An arginine on an exposed loop, close to a cluster of glutamates, marked this site on the Legionella 8-oxo-dGTP diphosphatase. All structures and effects described here were computed predictions, and none was measured at the bench.

Target sequence: MKVAVAVIVDNDQRILITRRPAHASHGGMWEFPGGKLEEGEAADQALTREIDEEVGIQINKCSFLGEIDHQYPHRTVTLVVFLVDQFTGLATCRENQMDLCWVPFEQLSNYSFPEANYKIVQLLKAHASFSAEHSL

Starting minibinder, 92 residues: SLAELQAIADSMSPEQAVRQIRALRPRIVQEEERRLQRQVEEAAQAGDLEGYRRALAAYQEFRAAVRPMRQLKGALKEKRRQQDEEEPGGQQ

That arginine, the target's Arg94, began by pairing with Glu33 on binder helix 3. Binder helix 4 ran past the target's Glu50, Glu53 and Glu54 toward its Tyr72 and His74. Each mutant was made from, and compared with, the best design so far.

## Mutant 1

Together, p.Glu41Ser and p.Lys73His were predicted to be strongly deleterious. Binder Glu41 had no steady contact, while Lys73 had formed a salt bridge with target Glu53. No reliable pose emerged, so neither mutation could be singled out.

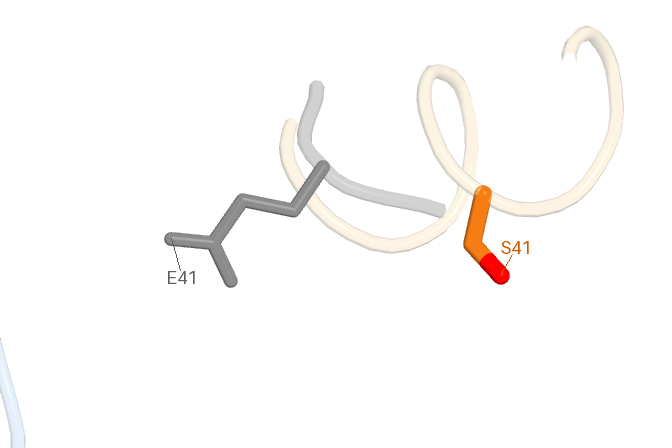
The p.Glu41Ser site on the earlier pose, old side chain gray and new orange, with no target residue (otherwise blue) near enough to draw. These views use one predicted model apiece and draw its polar contacts as dashes; the text counts only contacts that most of the models share.

## Mutant 2

The combination of p.Arg80Tyr, p.Arg81Ile and p.Gln82Arg was predicted to be highly deleterious. The binder's two original arginines in this stretch of helix 4 had paired with target Glu38 and Glu31, respectively. Losing both charges may explain why the complex could not be modelled confidently.

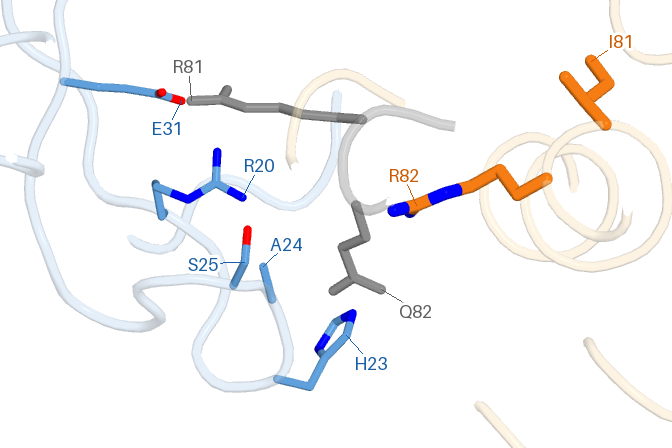
Mutations p.Gln82Arg and p.Arg81Ile on the earlier pose, with target Arg20, His23, Ala24, Ser25 and Glu31.

## Mutant 3

A strongly deleterious effect was predicted for p.Arg80Ser, p.Gln82Arg and p.Pro88Asp. Of the binder residues replaced, only Arg80 had held a salt bridge, to target Glu38. Its loss was a plausible cause, though no dependable pose was available to check.

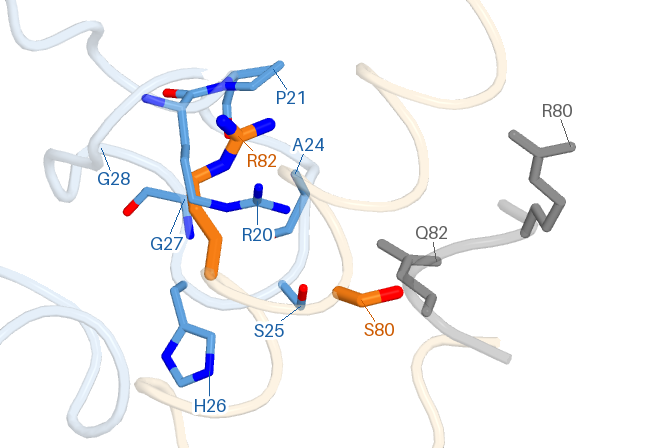
Mutations p.Arg80Ser and p.Gln82Arg on the earlier pose, with target Arg20, Pro21, Ala24, Ser25 and His26.

## Mutant 4

Introducing p.Gly74Pro, p.Arg81Ala and p.Gln92Glu was predicted to be severely deleterious. Alanine could not reproduce binder Arg81's packing against target Arg20 or its pairing with target Glu31, and proline may have distorted helix 4. The binder's placement became uncertain.

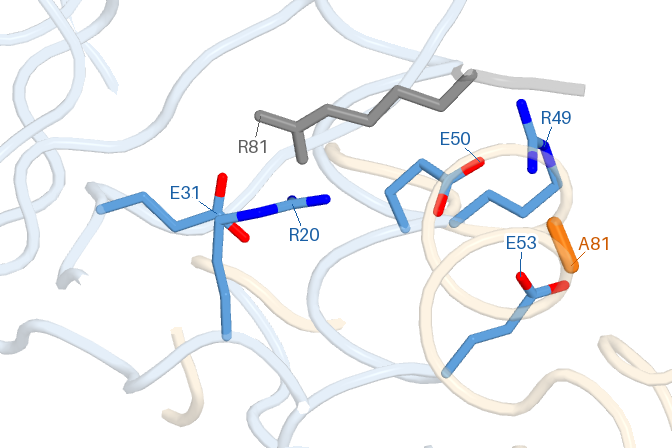
Mutation p.Arg81Ala on the earlier pose, with target Arg20, Glu31, Arg49, Glu50 and Glu53.

## Mutant 5

The mutations p.Lys73His, p.Pro88Thr and p.Gly90Gln were predicted to be beneficial and were carried forward. Binder His73 traded the salt bridge with target Glu53 for packing against it and a hydrogen bond to target Glu95. Histidine was therefore tolerable here, despite mutant 1.

Binder positions 88 and 90 had previously made no steady contact. Thr88 now lay against target Tyr72 and Arg75 and formed a backbone hydrogen bond with target His74, perhaps helped by the amide hydrogen that proline lacks. Binder Gln90 hydrogen-bonded to target Tyr72. The gain could not be divided among the three.

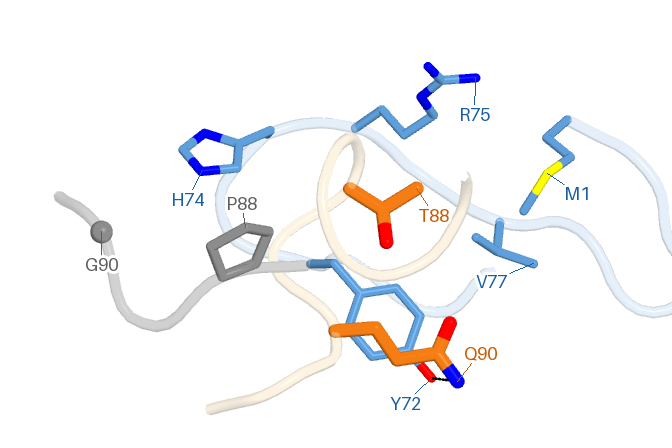
Mutations p.Pro88Thr and p.Gly90Gln, old binder laid onto the new pose, with target Met1, Tyr72, His74, Arg75 and Val77.

## Mutant 6

Combining p.Ile28Asn, p.Arg63Leu and p.Arg70Asn was predicted to be beneficial, giving a new best design so far. On helix 4, binder Arg70 had pressed against target Arg94, whereas neutral Asn70 only brushed it, probably easing charge repulsion. Binder Leu63 packed against target Thr92 and Arg94, where the arginine had made only glancing contact with the loop. Binder position 28 stayed outside the interface.

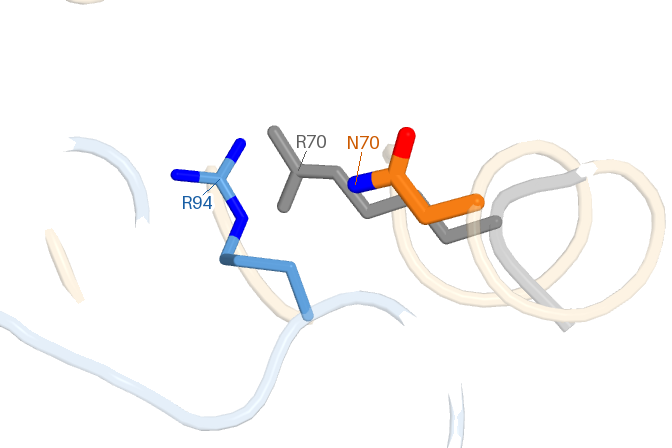
Mutation p.Arg70Asn beside target Arg94.

## Mutant 7

For p.Glu15Trp, p.Ala75Pro and p.Thr88Arg, the prediction was strongly deleterious. Binder Glu15 had paired with target Lys36, and binder Thr88 had rested against target Tyr72 and Arg75. Lost pairing, added positive charge or a proline within helix 4 could each have contributed to the lack of a credible pose.

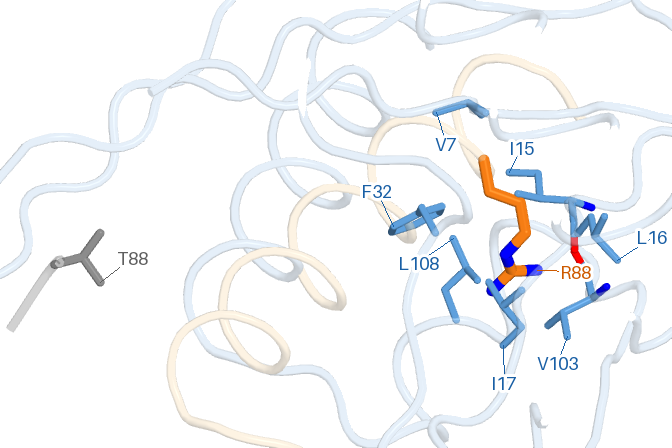
Mutation p.Thr88Arg on the earlier pose, with target Val7, Ile15, Leu16, Ile17 and Phe32.

## Mutant 8

The pair p.Arg25Lys and p.Tyr59Lys was predicted to be highly deleterious. Binder Arg25 had only grazed target Glu53, but binder Tyr59 had packed against target Leu90. Lysine presumably suited that hydrophobic contact poorly, although the pose was too uncertain to show it.

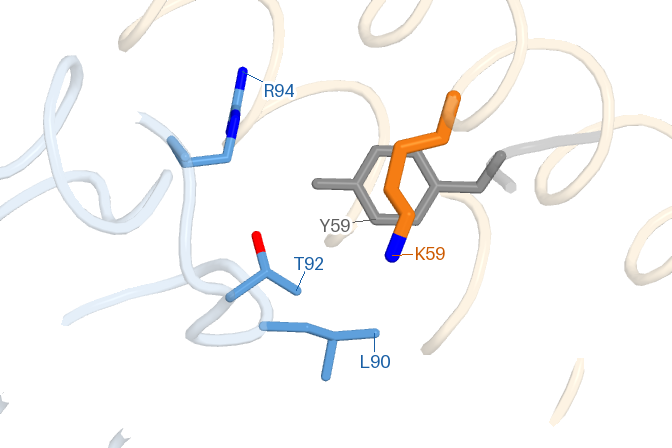
Mutation p.Tyr59Lys on the earlier pose, with target Leu90, Thr92 and Arg94.

## Mutant 9

With p.Asn70Lys and p.Arg81Met, the predicted effect was severely deleterious. The first returned a positive charge to the neighbourhood of target Arg94, and the second removed the partner of target Glu31. Either might account for the absence of a confident complex.

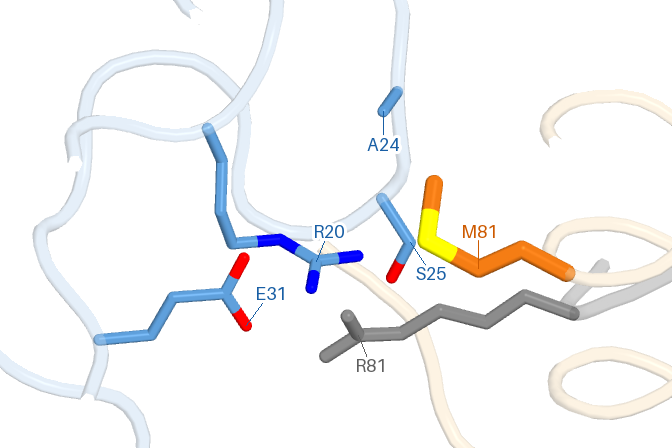
Mutation p.Arg81Met with target Arg20, Ala24, Ser25 and Glu31.

## Mutant 10

The mutations p.Arg34Leu and p.Asn70Trp were predicted to be deleterious, though less drastically. Binder Leu34 hardly reached target Gln58, against which the arginine had packed. Binder Trp70 did pack against target Arg94, but binder Gln37 lost its hydrogen bond to the target's Gly56 backbone. The added bulk apparently did not make up for the losses.

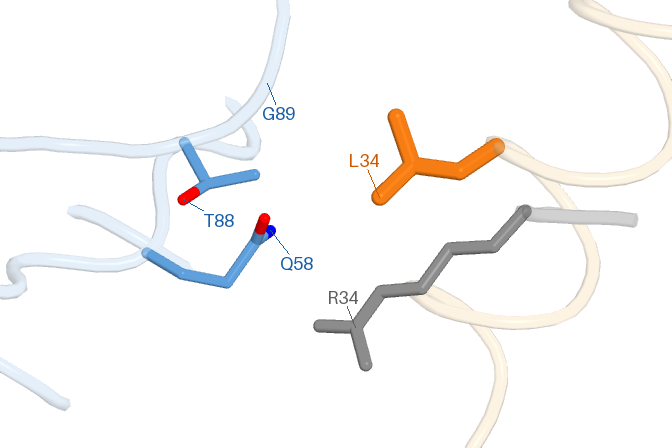
Mutation p.Arg34Leu, old binder laid onto the new pose, with target Gln58, Thr88 and Gly89.

## Mutant 11

Pairing p.Lys77Val with p.Glu86Phe was predicted to be strongly deleterious, and left no trustworthy pose. Binder Lys77 had bridged target Glu50, Glu53 and Glu95, while binder Glu86 had been peripheral. Putting a short, uncharged valine into that acidic cluster seemed the likelier cause.

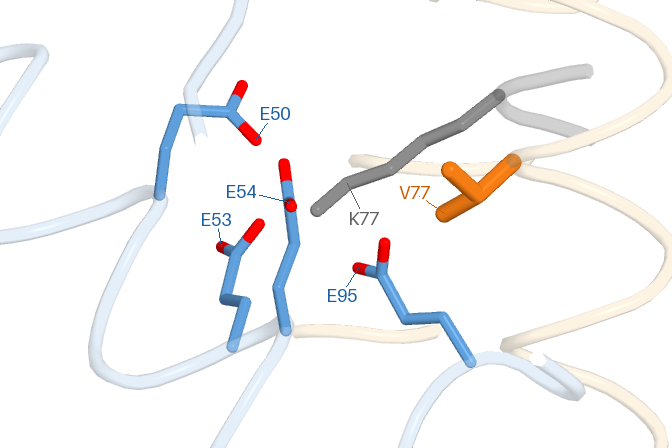
Mutation p.Lys77Val with target Glu50, Glu53, Glu54 and Glu95.

## Mutant 12

A highly deleterious outcome was predicted for p.Arg25Pro with p.Gln37Val. Binder Val37 could not keep glutamine's hydrogen bond to target Gly56 and scarcely met target Gly89. Binder Pro25 made no steady contact, and nearby helix 2 lost its contacts with target Lys36 and Glu38, suggesting that the proline disturbed its placement.

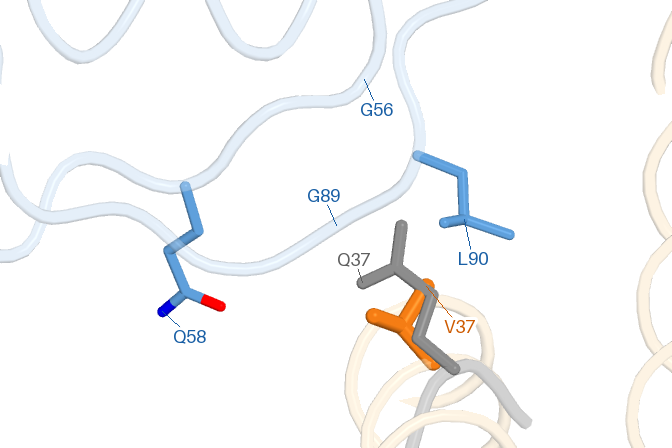
Mutation p.Gln37Val with target Gly56, Gln58, Gly89 and Leu90.

## Mutant 13

The mutations p.Gln37Met and p.Gln82Leu were predicted to be neutral and were not kept. Binder Met37 gave up the hydrogen bond to target Gly56 but packed against target Gly89 and Leu90, which may have compensated. Binder position 82 went from marginal contact to none that persisted.

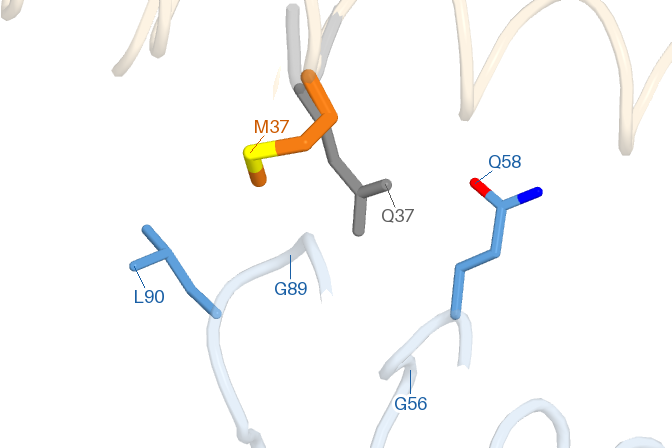
Mutation p.Gln37Met with target Gly56, Gln58, Gly89 and Leu90.

## Mutant 14

Together, p.Arg22Glu and p.Arg80Ile were predicted to be severely deleterious. On helix 2, binder Arg22 had paired with target Glu38 and Glu53; Glu22 instead faced them with a like charge. Binder Ile80 lost the salt bridges to target Glu38 and Glu50. Both mutations probably worked against this acidic patch.

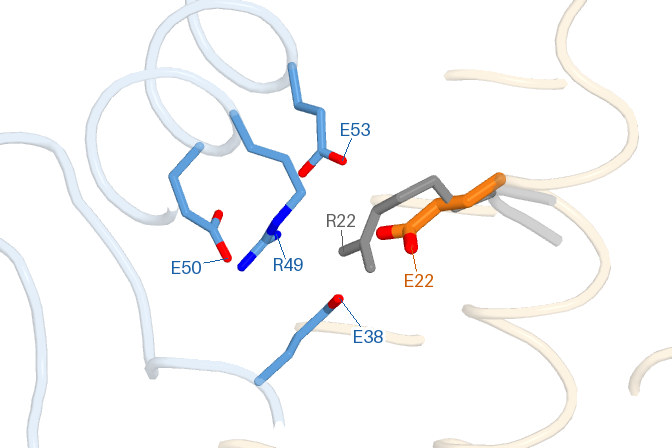
Mutation p.Arg22Glu with target Glu38, Arg49, Glu50 and Glu53.

## Mutant 15

The set p.Val18Glu, p.Leu63Arg and p.Glu87Asp was predicted to be strongly deleterious. Binder Glu18 brought negative charge close to target Glu38. Binder Arg63 still packed against target Thr92 but no longer Arg94, and the shorter binder Asp87 lost the salt bridge to target Arg75. Any of these could have mattered.

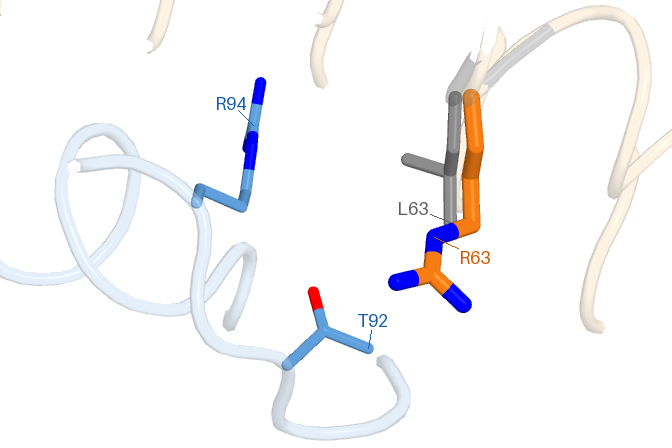
Mutation p.Leu63Arg with target Thr92 and Arg94.

## Mutant 16

Shortening two helix 3 side chains through p.Glu33Asp and p.Gln37Asn was predicted to be beneficial, and this became the best design so far. Binder Asp33 kept the salt bridge to target Arg94 while shedding an unfavourable approach to target Asp52. Binder Asn37 hydrogen-bonded to the backbones of both target Gly56 and Leu90, where glutamine had bonded only to Gly56. Binder Glu41 also gained packing against target Thr88 and Gly89, suggesting that the helix sat more closely.

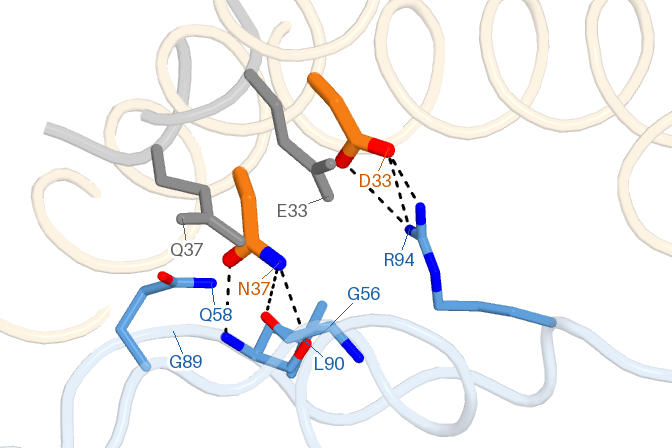
Mutations p.Gln37Asn and p.Glu33Asp with target Gly56, Gln58, Gly89, Leu90 and Arg94.

## Mutant 17

For p.Glu41Ser with p.Asn70Arg, the predicted effect was highly deleterious. Binder Ser41 lost glutamate's packing against target Thr88 and Gly89 and its hydrogen bond to the Gly89 backbone. Binder Arg70 restored the like charge beside target Arg94, and helix 2 contacts also fell away.

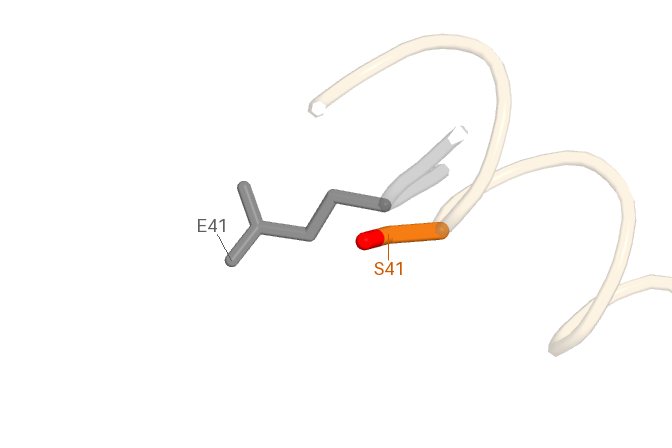
Mutation p.Glu41Ser, old binder laid onto the new pose, with no target residue near enough to draw.

## Mutant 18

Combining p.Met12Phe and p.Asn70Arg was predicted to be strongly deleterious. Binder position 12 had no steady contact before or after, while binder Arg70 pressed against target Arg94. This strengthened the case for repulsion, although an indirect effect of the phenylalanine remained possible.

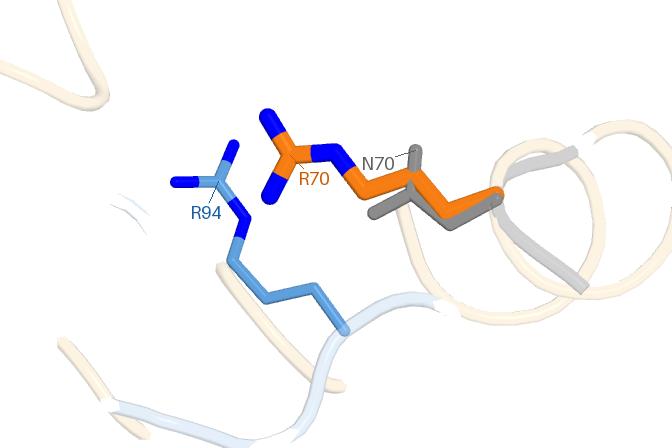
Mutation p.Asn70Arg beside target Arg94.

## Mutant 19

The chemically conservative p.Arg22Lys and p.Asn37Gln were predicted to be severely deleterious. Binder Lys22 kept neither of arginine's salt bridges to target Glu38 and Glu53, so charge alone seemed insufficient. Binder Gln37 retained the hydrogen bond to target Gly56 but lost the one to Leu90, along with its packing.

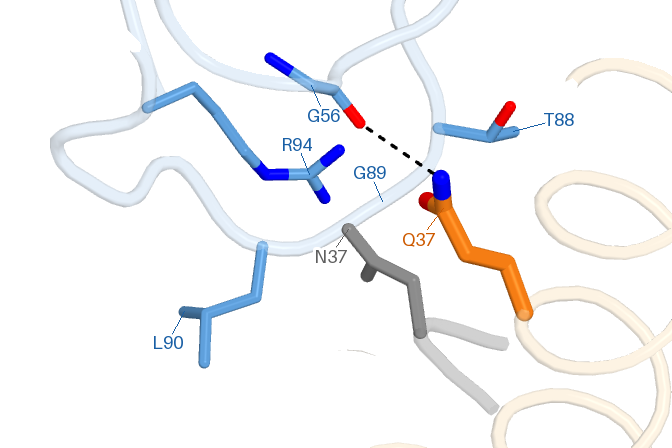
Mutation p.Asn37Gln with target Gly56, Thr88, Gly89, Leu90 and Arg94.

## What the predictions favored

Mutant 16, which also carried the mutations of mutants 5 and 6, was the best overall. It was predicted to be far better than the start, with a confidently modelled interface.

Final sequence: SLAELQAIADSMSPEQAVRQIRALRPRNVQEEDRRLNRQVEEAAQAGDLEGYRRALAAYQEFLAAVRPMNQLHGALKEKRRQQDEEETGQQQ

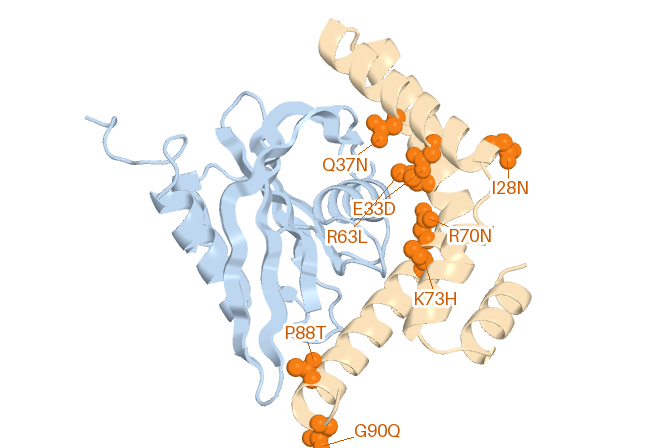
The final complex, target pale blue and binder pale orange, with side chains that differ from the start as orange spheres.

Because mutations always came in groups, each preference was an inference. The predictions favored positive side chains against the target's glutamates: binder Arg22 and Arg80 at Glu38, Lys77 at Glu50, Glu53 and Glu95, and Arg81 at Glu31. Binder Glu15 and Asp84 complemented target Lys36, and binder Glu78 paired with target Arg20.

Around target Arg94, they favored a short acid at binder position 33, leucine at 63, tyrosine at 59 and a small neutral residue at 70. The target's exposed backbone at Gly56, Gly89 and Leu90 was best met by binder Asn37 and Glu41, with binder Arg34 reaching target Asp52 and Gln58.

The changes to avoid were positive charge at binder position 70, acids at 18 or 22, uncharged replacements at 77, 80 or 81, and new prolines in or beside the contacting helices.